The target was a bacterial phospho-2-dehydro-3-deoxyheptonate aldolase, the enzyme that begins the shikimate pathway, and the sequence used may be only one domain of it.

Target sequence: MWIGERTRQLDGAHIAFAEVIANPIGVKIGPTMTPELAVEYVERLDPHNKPGRLTLVSRLGNNKVRDLLPRIIEKVQATGHQVIWQCDPMHGNTHESSTGYKTRHFDRIVDEVQGFFEVHRALGTHPGGIHVEITGEDVTECLGGAQDISDSDLAGRYETACDPRLNTQQSLELAFLVAEMLRD

The binder was a 121-residue nanobody, numbered sequentially rather than by an antibody scheme.

Starting sequence: QVQLVESGGGLVQAGGSLRLSCAASGFVESIILMAWYRQAPGKEREWVAAIEVDGDMRRYADSVKGRFTISRDNAKNTVYLQMNSLKPEDTAVYYCNVLEIDRSGRLYLYWGQGTQVTVSA

Structure prediction before any mutation:
Amino acid sequence: MWIGERTRQLDGAHIAFAEVIANPIGVKIGPTMTPELAVEYVERLDPHNKPGRLTLVSRLGNNKVRDLLPRIIEKVQATGHQVIWQCDPMHGNTHESSTGYKTRHFDRIVDEVQGFFEVHRALGTHPGGIHVEITGEDVTECLGGAQDISDSDLAGRYETACDPRLNTQQSLELAFLVAEMLRD
Amino acid sequence: QVQLVESGGGLVQAGGSLRLSCAASGFVESIILMAWYRQAPGKEREWVAAIEVDGDMRRYADSVKGRFTISRDNAKNTVYLQMNSLKPEDTAVYYCNVLEIDRSGRLYLYWGQGTQVTVSA
Repeated sequence: MWIGERTRQLDGAHIAFAEVIANPIGVKIGPTMTPELAVEYVERLDPHNKPGRLTLVSRLGNNKVRDLLPRIIEKVQATGHQVIWQCDPMHGNTHESSTGYKTRHFDRIVDEVQGFFEVHRALGTHPGGIHVEITGEDVTECLGGAQDISDSDLAGRYETACDPRLNTQQSLELAFLVAEMLRD
Repeated sequence: QVQLVESGGGLVQAGGSLRLSCAASGFVESIILMAWYRQAPGKEREWVAAIEVDGDMRRYADSVKGRFTISRDNAKNTVYLQMNSLKPEDTAVYYCNVLEIDRSGRLYLYWGQGTQVTVSA
């Protein structure tokens, strides 16, 4: 989590809350996004330089976040726009299991979150949040975690019609790991 | 919004004990984890302990295992840190933190203002 500091987001406030509720202005940053294109989106979508108006949500994959995100942040920072940075550690870490299921490995989700925090700490910038896909049910849609869900376990309780979700245990495990990652 | 108030800090001799409290108020329904962090002068803030709100899981930093115990009172939305066998190295401002996850899957953190713990040799 960054979270970071929900109080600041809520103080600025109603901006971050309105973005979630009414019409969030966000740009997804996939692994093909260049720093130059990211700047172009920022200039177009935040033409009046309003802090917190625009959110950039990275979904790069755990193996690319540390390589790709720093330059995007540096270029956007250089414009003077004050955007919110968020991480979606789910969508860039999707693959097909050996048994034919769309899935994600818990360890890759954690590693992308860790990479996101590491990049922001190295640059002195502020991580603004993390988006996850969870359920309160004991499904077998994502691999790994403390339950060590394997490719062959996915068939047991695969209930999503769309994207694989973290189950209750995986979500709680992520919460503890994120708490341990928060270092000043 | 959520507000956090820490209390229970103070001055204690090495080998002594303190119990910190952190009460959460406001909109608390989506809190899933409560935690303690500390920051010594000139050092980075570090995680100390965390507890699951609706279950029994607890975790501790290695530096405090066996000496500190985290607990909760959900009726009061309060987390406690019992600190025993205190060492001068435990001197820090202790911060309470809560982790919320909303129904869209967004994670939010709320921080208290901190309470000073000073352990004299």

The site comprised a target helix running from L172 to L182, an extended loop at I130 to V132, and the target's N-terminus. The nanobody's CDR1, CDR2 and framework covered the helix, while CDR3 paired with the loop through backbone hydrogen bonds. All structures and binding effects described here were computed, not measured. Each step altered the template, meaning the best design up to that point.

The first step, A50I in CDR2, ranked lower than the starting design. The alanine had packed against target F176, and the variant could not be placed reliably on the target. A branched side chain may have been too bulky so close to the helix.

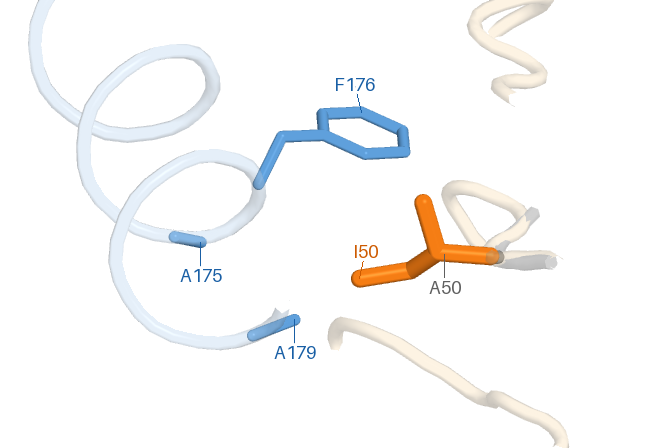
A50I overlaid on the earlier pose near target A175, F176 and A179, with the old side chain gray, the new one orange and target residues blue. Dashes in these pictures mark polar contacts in a single prediction; the text goes by what most predictions agree on, which may be fewer bonds.

S104T in CDR3 lowered predicted affinity and left the binding mode uncertain. The serine had only grazed target V132, so its contacts offered little explanation. Threonine's branching may have disfavored the local shape of CDR3.

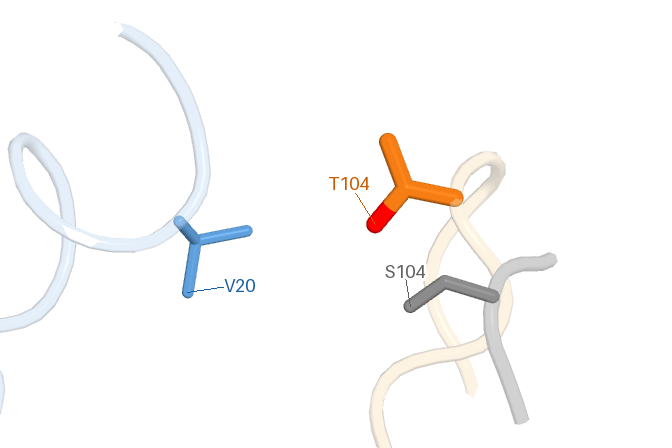
S104T overlaid on the earlier pose, with target V20.

With L33F/S104L/Y110G, the design ranked lower and had no dependable docked structure. Binder L33, in CDR1, had rested on target F176, and binder Y110, in CDR3, on target R6. Crowding at the helix, a larger residue at 104 or loss of the tyrosine ring could each have contributed.

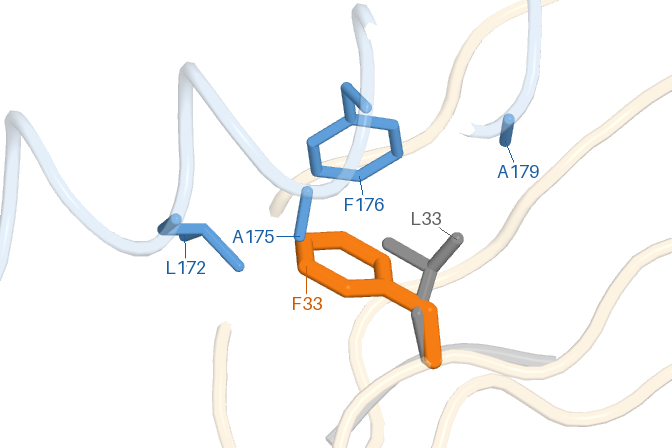
L33F overlaid on the earlier pose, with target L172, A175, F176 and A179.

R106W/L107Y/Y108F, all in CDR3, gave lower predicted affinity. In the template, R106 lay against target H131 and Y108 against target R6, while L107 packed on target M1, I3 and I130 and hydrogen-bonded to the I130 backbone. The variant's placement was unresolved. Larger rings might have disturbed this backbone pairing, but no single change could be blamed.

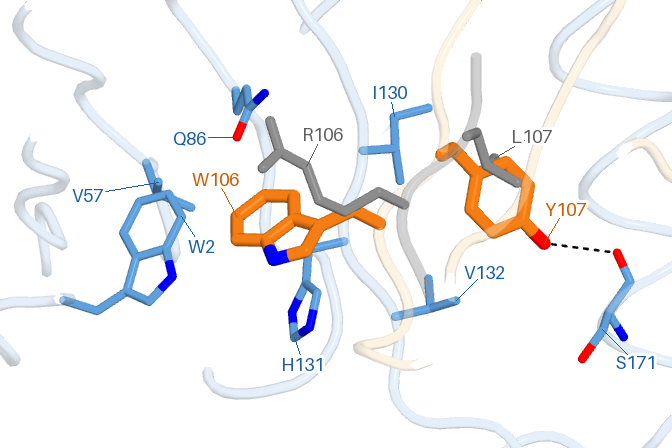
L107Y and R106W, with target residues including W2, I130, H131 and V132.

The combination L33N/S104T/Y110R ranked lower, again without a trustworthy model of the complex. It put a polar amide where leucine had met target F176, and a positive charge where tyrosine had met target R6. Both seemed poor matches, although S104T had been unfavorable even alone.

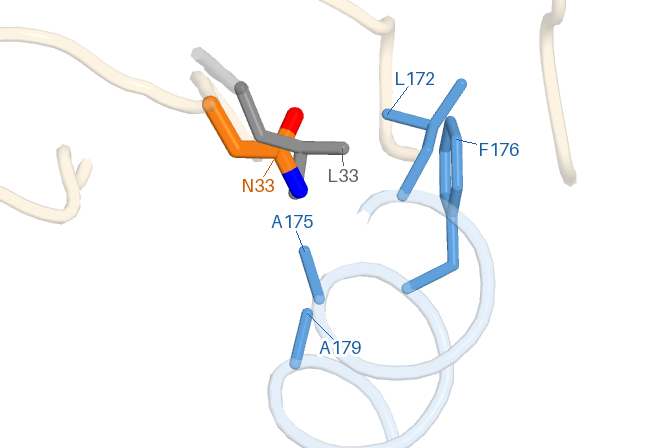
L33N overlaid on the earlier pose, with target L172, A175, F176 and A179.

For E52A/I101L/R106I, predicted affinity was higher, and the variant became the template. In CDR2, alanine kept the glutamate's contacts with target L172 and F176 without holding a charge against these nonpolar residues. In CDR3, L101 packed against target I134, which isoleucine had only brushed, and I106 took over the arginine's contact with target H131. A more hydrophobic interface plausibly helped, though the individual contributions were not separated.

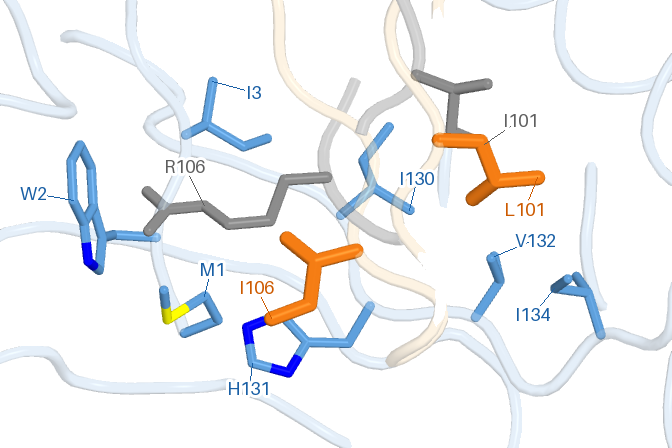
R106I and I101L, with target residues including I130, H131, V132 and I134.

N97M, at the base of CDR3, ranked higher and was carried forward. The asparagine had scarcely reached target L182, whereas methionine packed against target A179. Its longer, flexible, nonpolar side chain probably suited this hydrophobic face of the helix better than an amide.

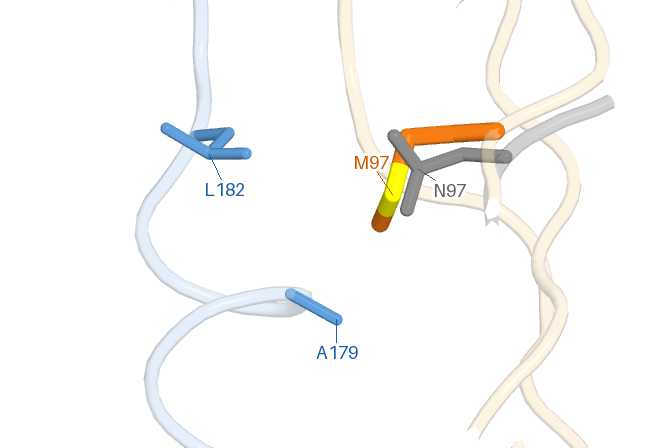
N97M, with target A179 and L182.

M57S in CDR2 left predicted affinity about the same, and the template was kept. Methionine had covered target L172 and F176, and serine retained only the F176 contact. Reaching L172 from this position therefore appeared to matter little.

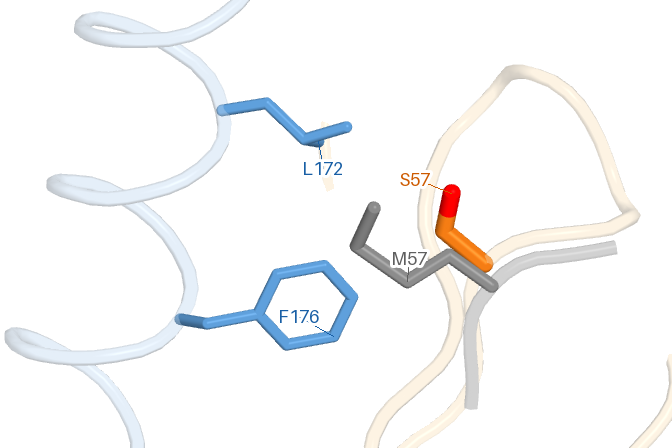
M57S, with target L172 and F176.

R58N/G105S/Y110W ranked about level with the template and was not adopted. S105 preserved the glycine's backbone hydrogen bond to target V132 and added packing against it. Binder position 58 stayed marginal to target F176, and neither aromatic residue at 110 held a lasting contact. Elsewhere, binder W111 lost target L182, and binder E44 approached the like-charged target D184. Small gains and losses may have cancelled.

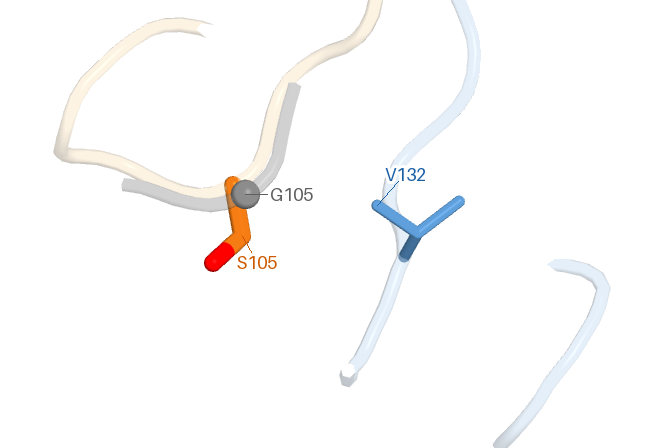
G105S, with target V132.

After I51F/R58G/L101F, predicted affinity was far lower. F101 touched target V132 as well as I134, but binder F51, like the isoleucine, hardly met target F176, and G58 gave up the arginine's slight contact there. Binder M57 also lost both target L172 and F176. A bulky ring and a flexible glycine may have displaced CDR2 from the helix, although an effect of F101 could not be excluded.

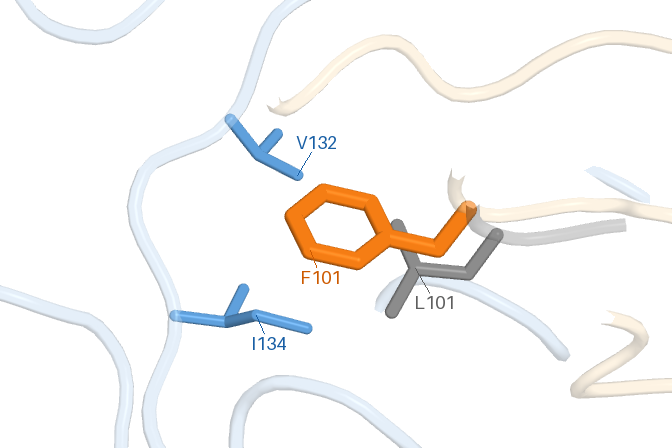
L101F, with target V132 and I134.

L109W in CDR3 ranked far higher and gave a new template. The leucine had packed only against target L182. Tryptophan kept that contact and extended to target F117 and the loop residues P127, G128, G129 and I130. Its broad ring apparently filled a recess between helix and loop, where the glycines left the backbone accessible. This evidently outweighed the loss of contact between binder L99 and target V178.

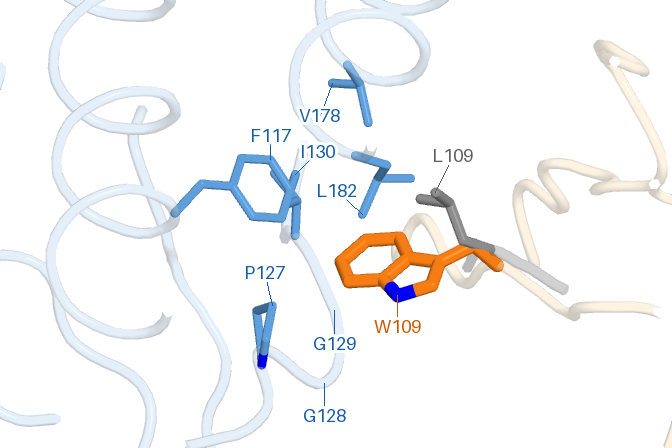
L109W, with target F117, P127 to I130, V178 and L182.

Predicted affinity was essentially unchanged by I106V, so isoleucine was retained. Both branched side chains packed against target H131, suggesting that the extra carbon added little.

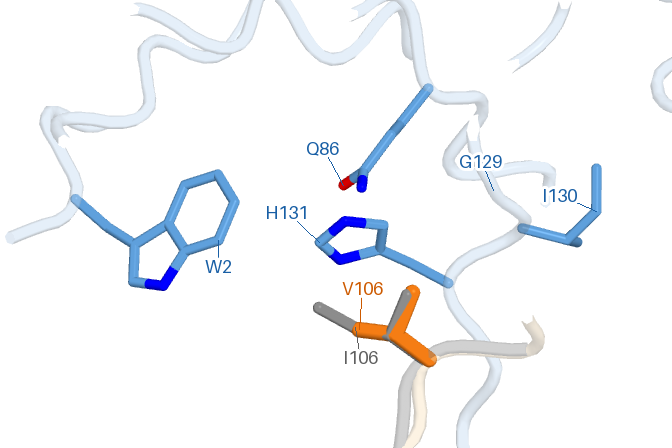
I106V, with target residues including G129, I130 and H131.

Y108F ranked much like the template and was set aside. Either ring made only glancing contact with target Q86 and G128, so the hydroxyl seemed dispensable. Binder R45 lost its packing on target D184 at no evident cost.

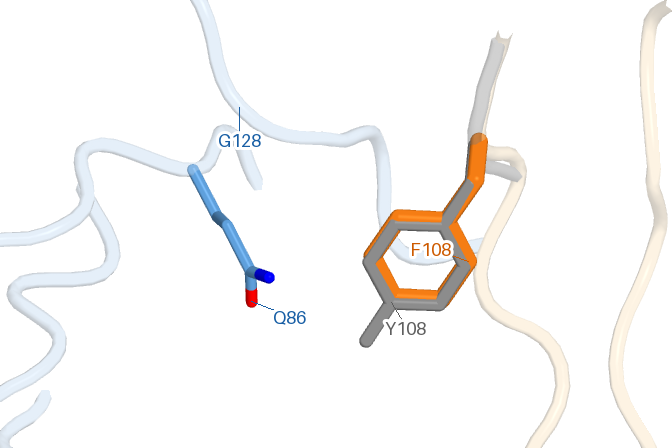
Y108F, with target Q86 and G128.

W109V resulted in lower predicted affinity, and tryptophan stayed. Valine reached only target L182, giving up F117 and the P127 to I130 stretch, and the return of binder L99 to target V178 did not compensate. As with leucine, an aliphatic side chain seemed too small to span the recess.

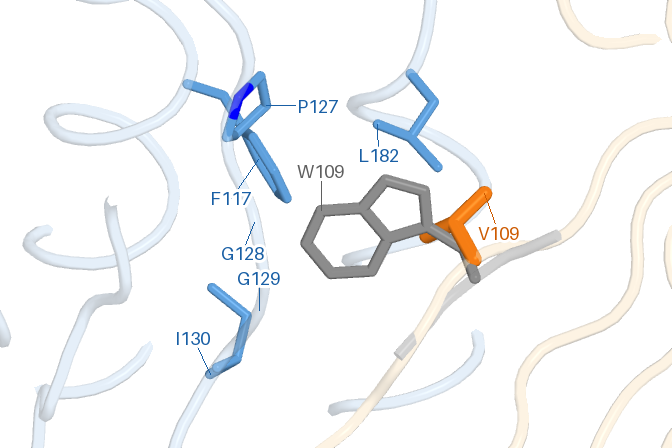
W109V, with target F117, P127 to I130 and L182.

L33I in CDR1 made no appreciable difference to the ranking and was not kept. Isoleucine packed against target A175 and F176 as leucine had, consistent with their similar size and hydrophobicity. The contact between binder R45 and target D184 was again absent.

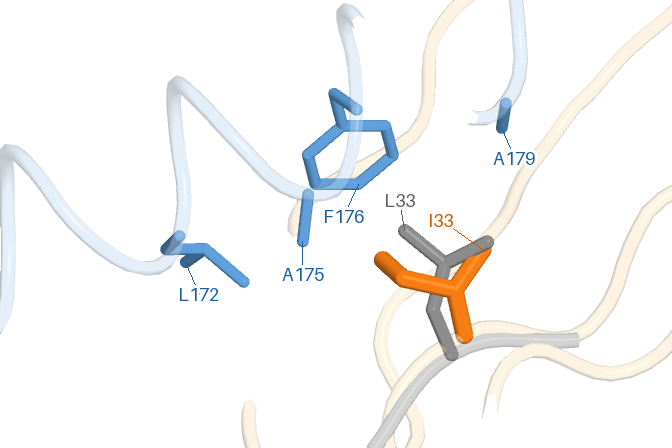
L33I, with target L172, A175, F176 and A179.

The best design overall carried E52A/N97M/I101L/R106I/L109W. It ranked far higher than the starting nanobody, and its interface was predicted with confidence.

Final sequence: QVQLVESGGGLVQAGGSLRLSCAASGFVESIILMAWYRQAPGKEREWVAAIAVDGDMRRYADSVKGRFTISRDNAKNTVYLQMNSLKPEDTAVYYCMVLELDRSGILYWYWGQGTQVTVSA

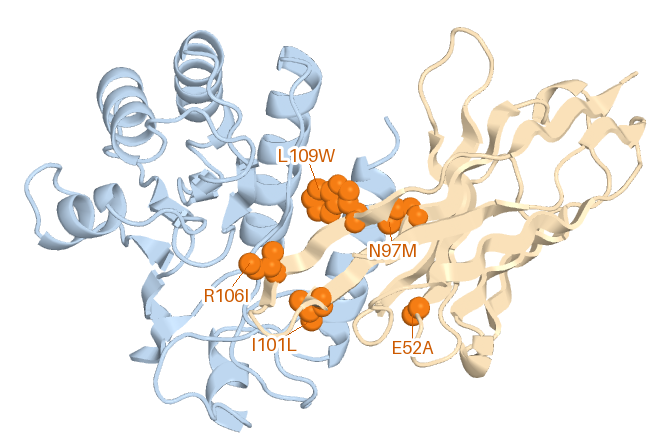
The final complex, with the target pale blue, the binder pale orange and the changed side chains as orange spheres.

Taken together, the predictions favored nonpolar coverage of the target helix, joined to backbone pairing with the neighboring loop. The clearest preference was for tryptophan at binder position 109, spanning target F117, P127 to I130 and L182, followed by methionine at 97 against target A179 and L182. Around target F176, the preferred binder had leucine or isoleucine at 33 and alanine at 50 and 52, though the last was introduced only in combination. Binder Y37 hydrogen-bonded to the backbone of target A179, and binder G105 and L107 to those of target V132 and I130. Aliphatic residues at 101 and 106 covered target I134 and H131, while binder positions 57 and 108 tolerated the single changes tried.

The predictions disfavored isoleucine at 50, threonine at 104 and the smaller aliphatic residues tried at 109. Less certainly, because the changes came in groups, they also argued against aromatic or polar replacements at 33, large rings at 106 and 107, and phenylalanine at 51 and 101 combined with glycine at 58.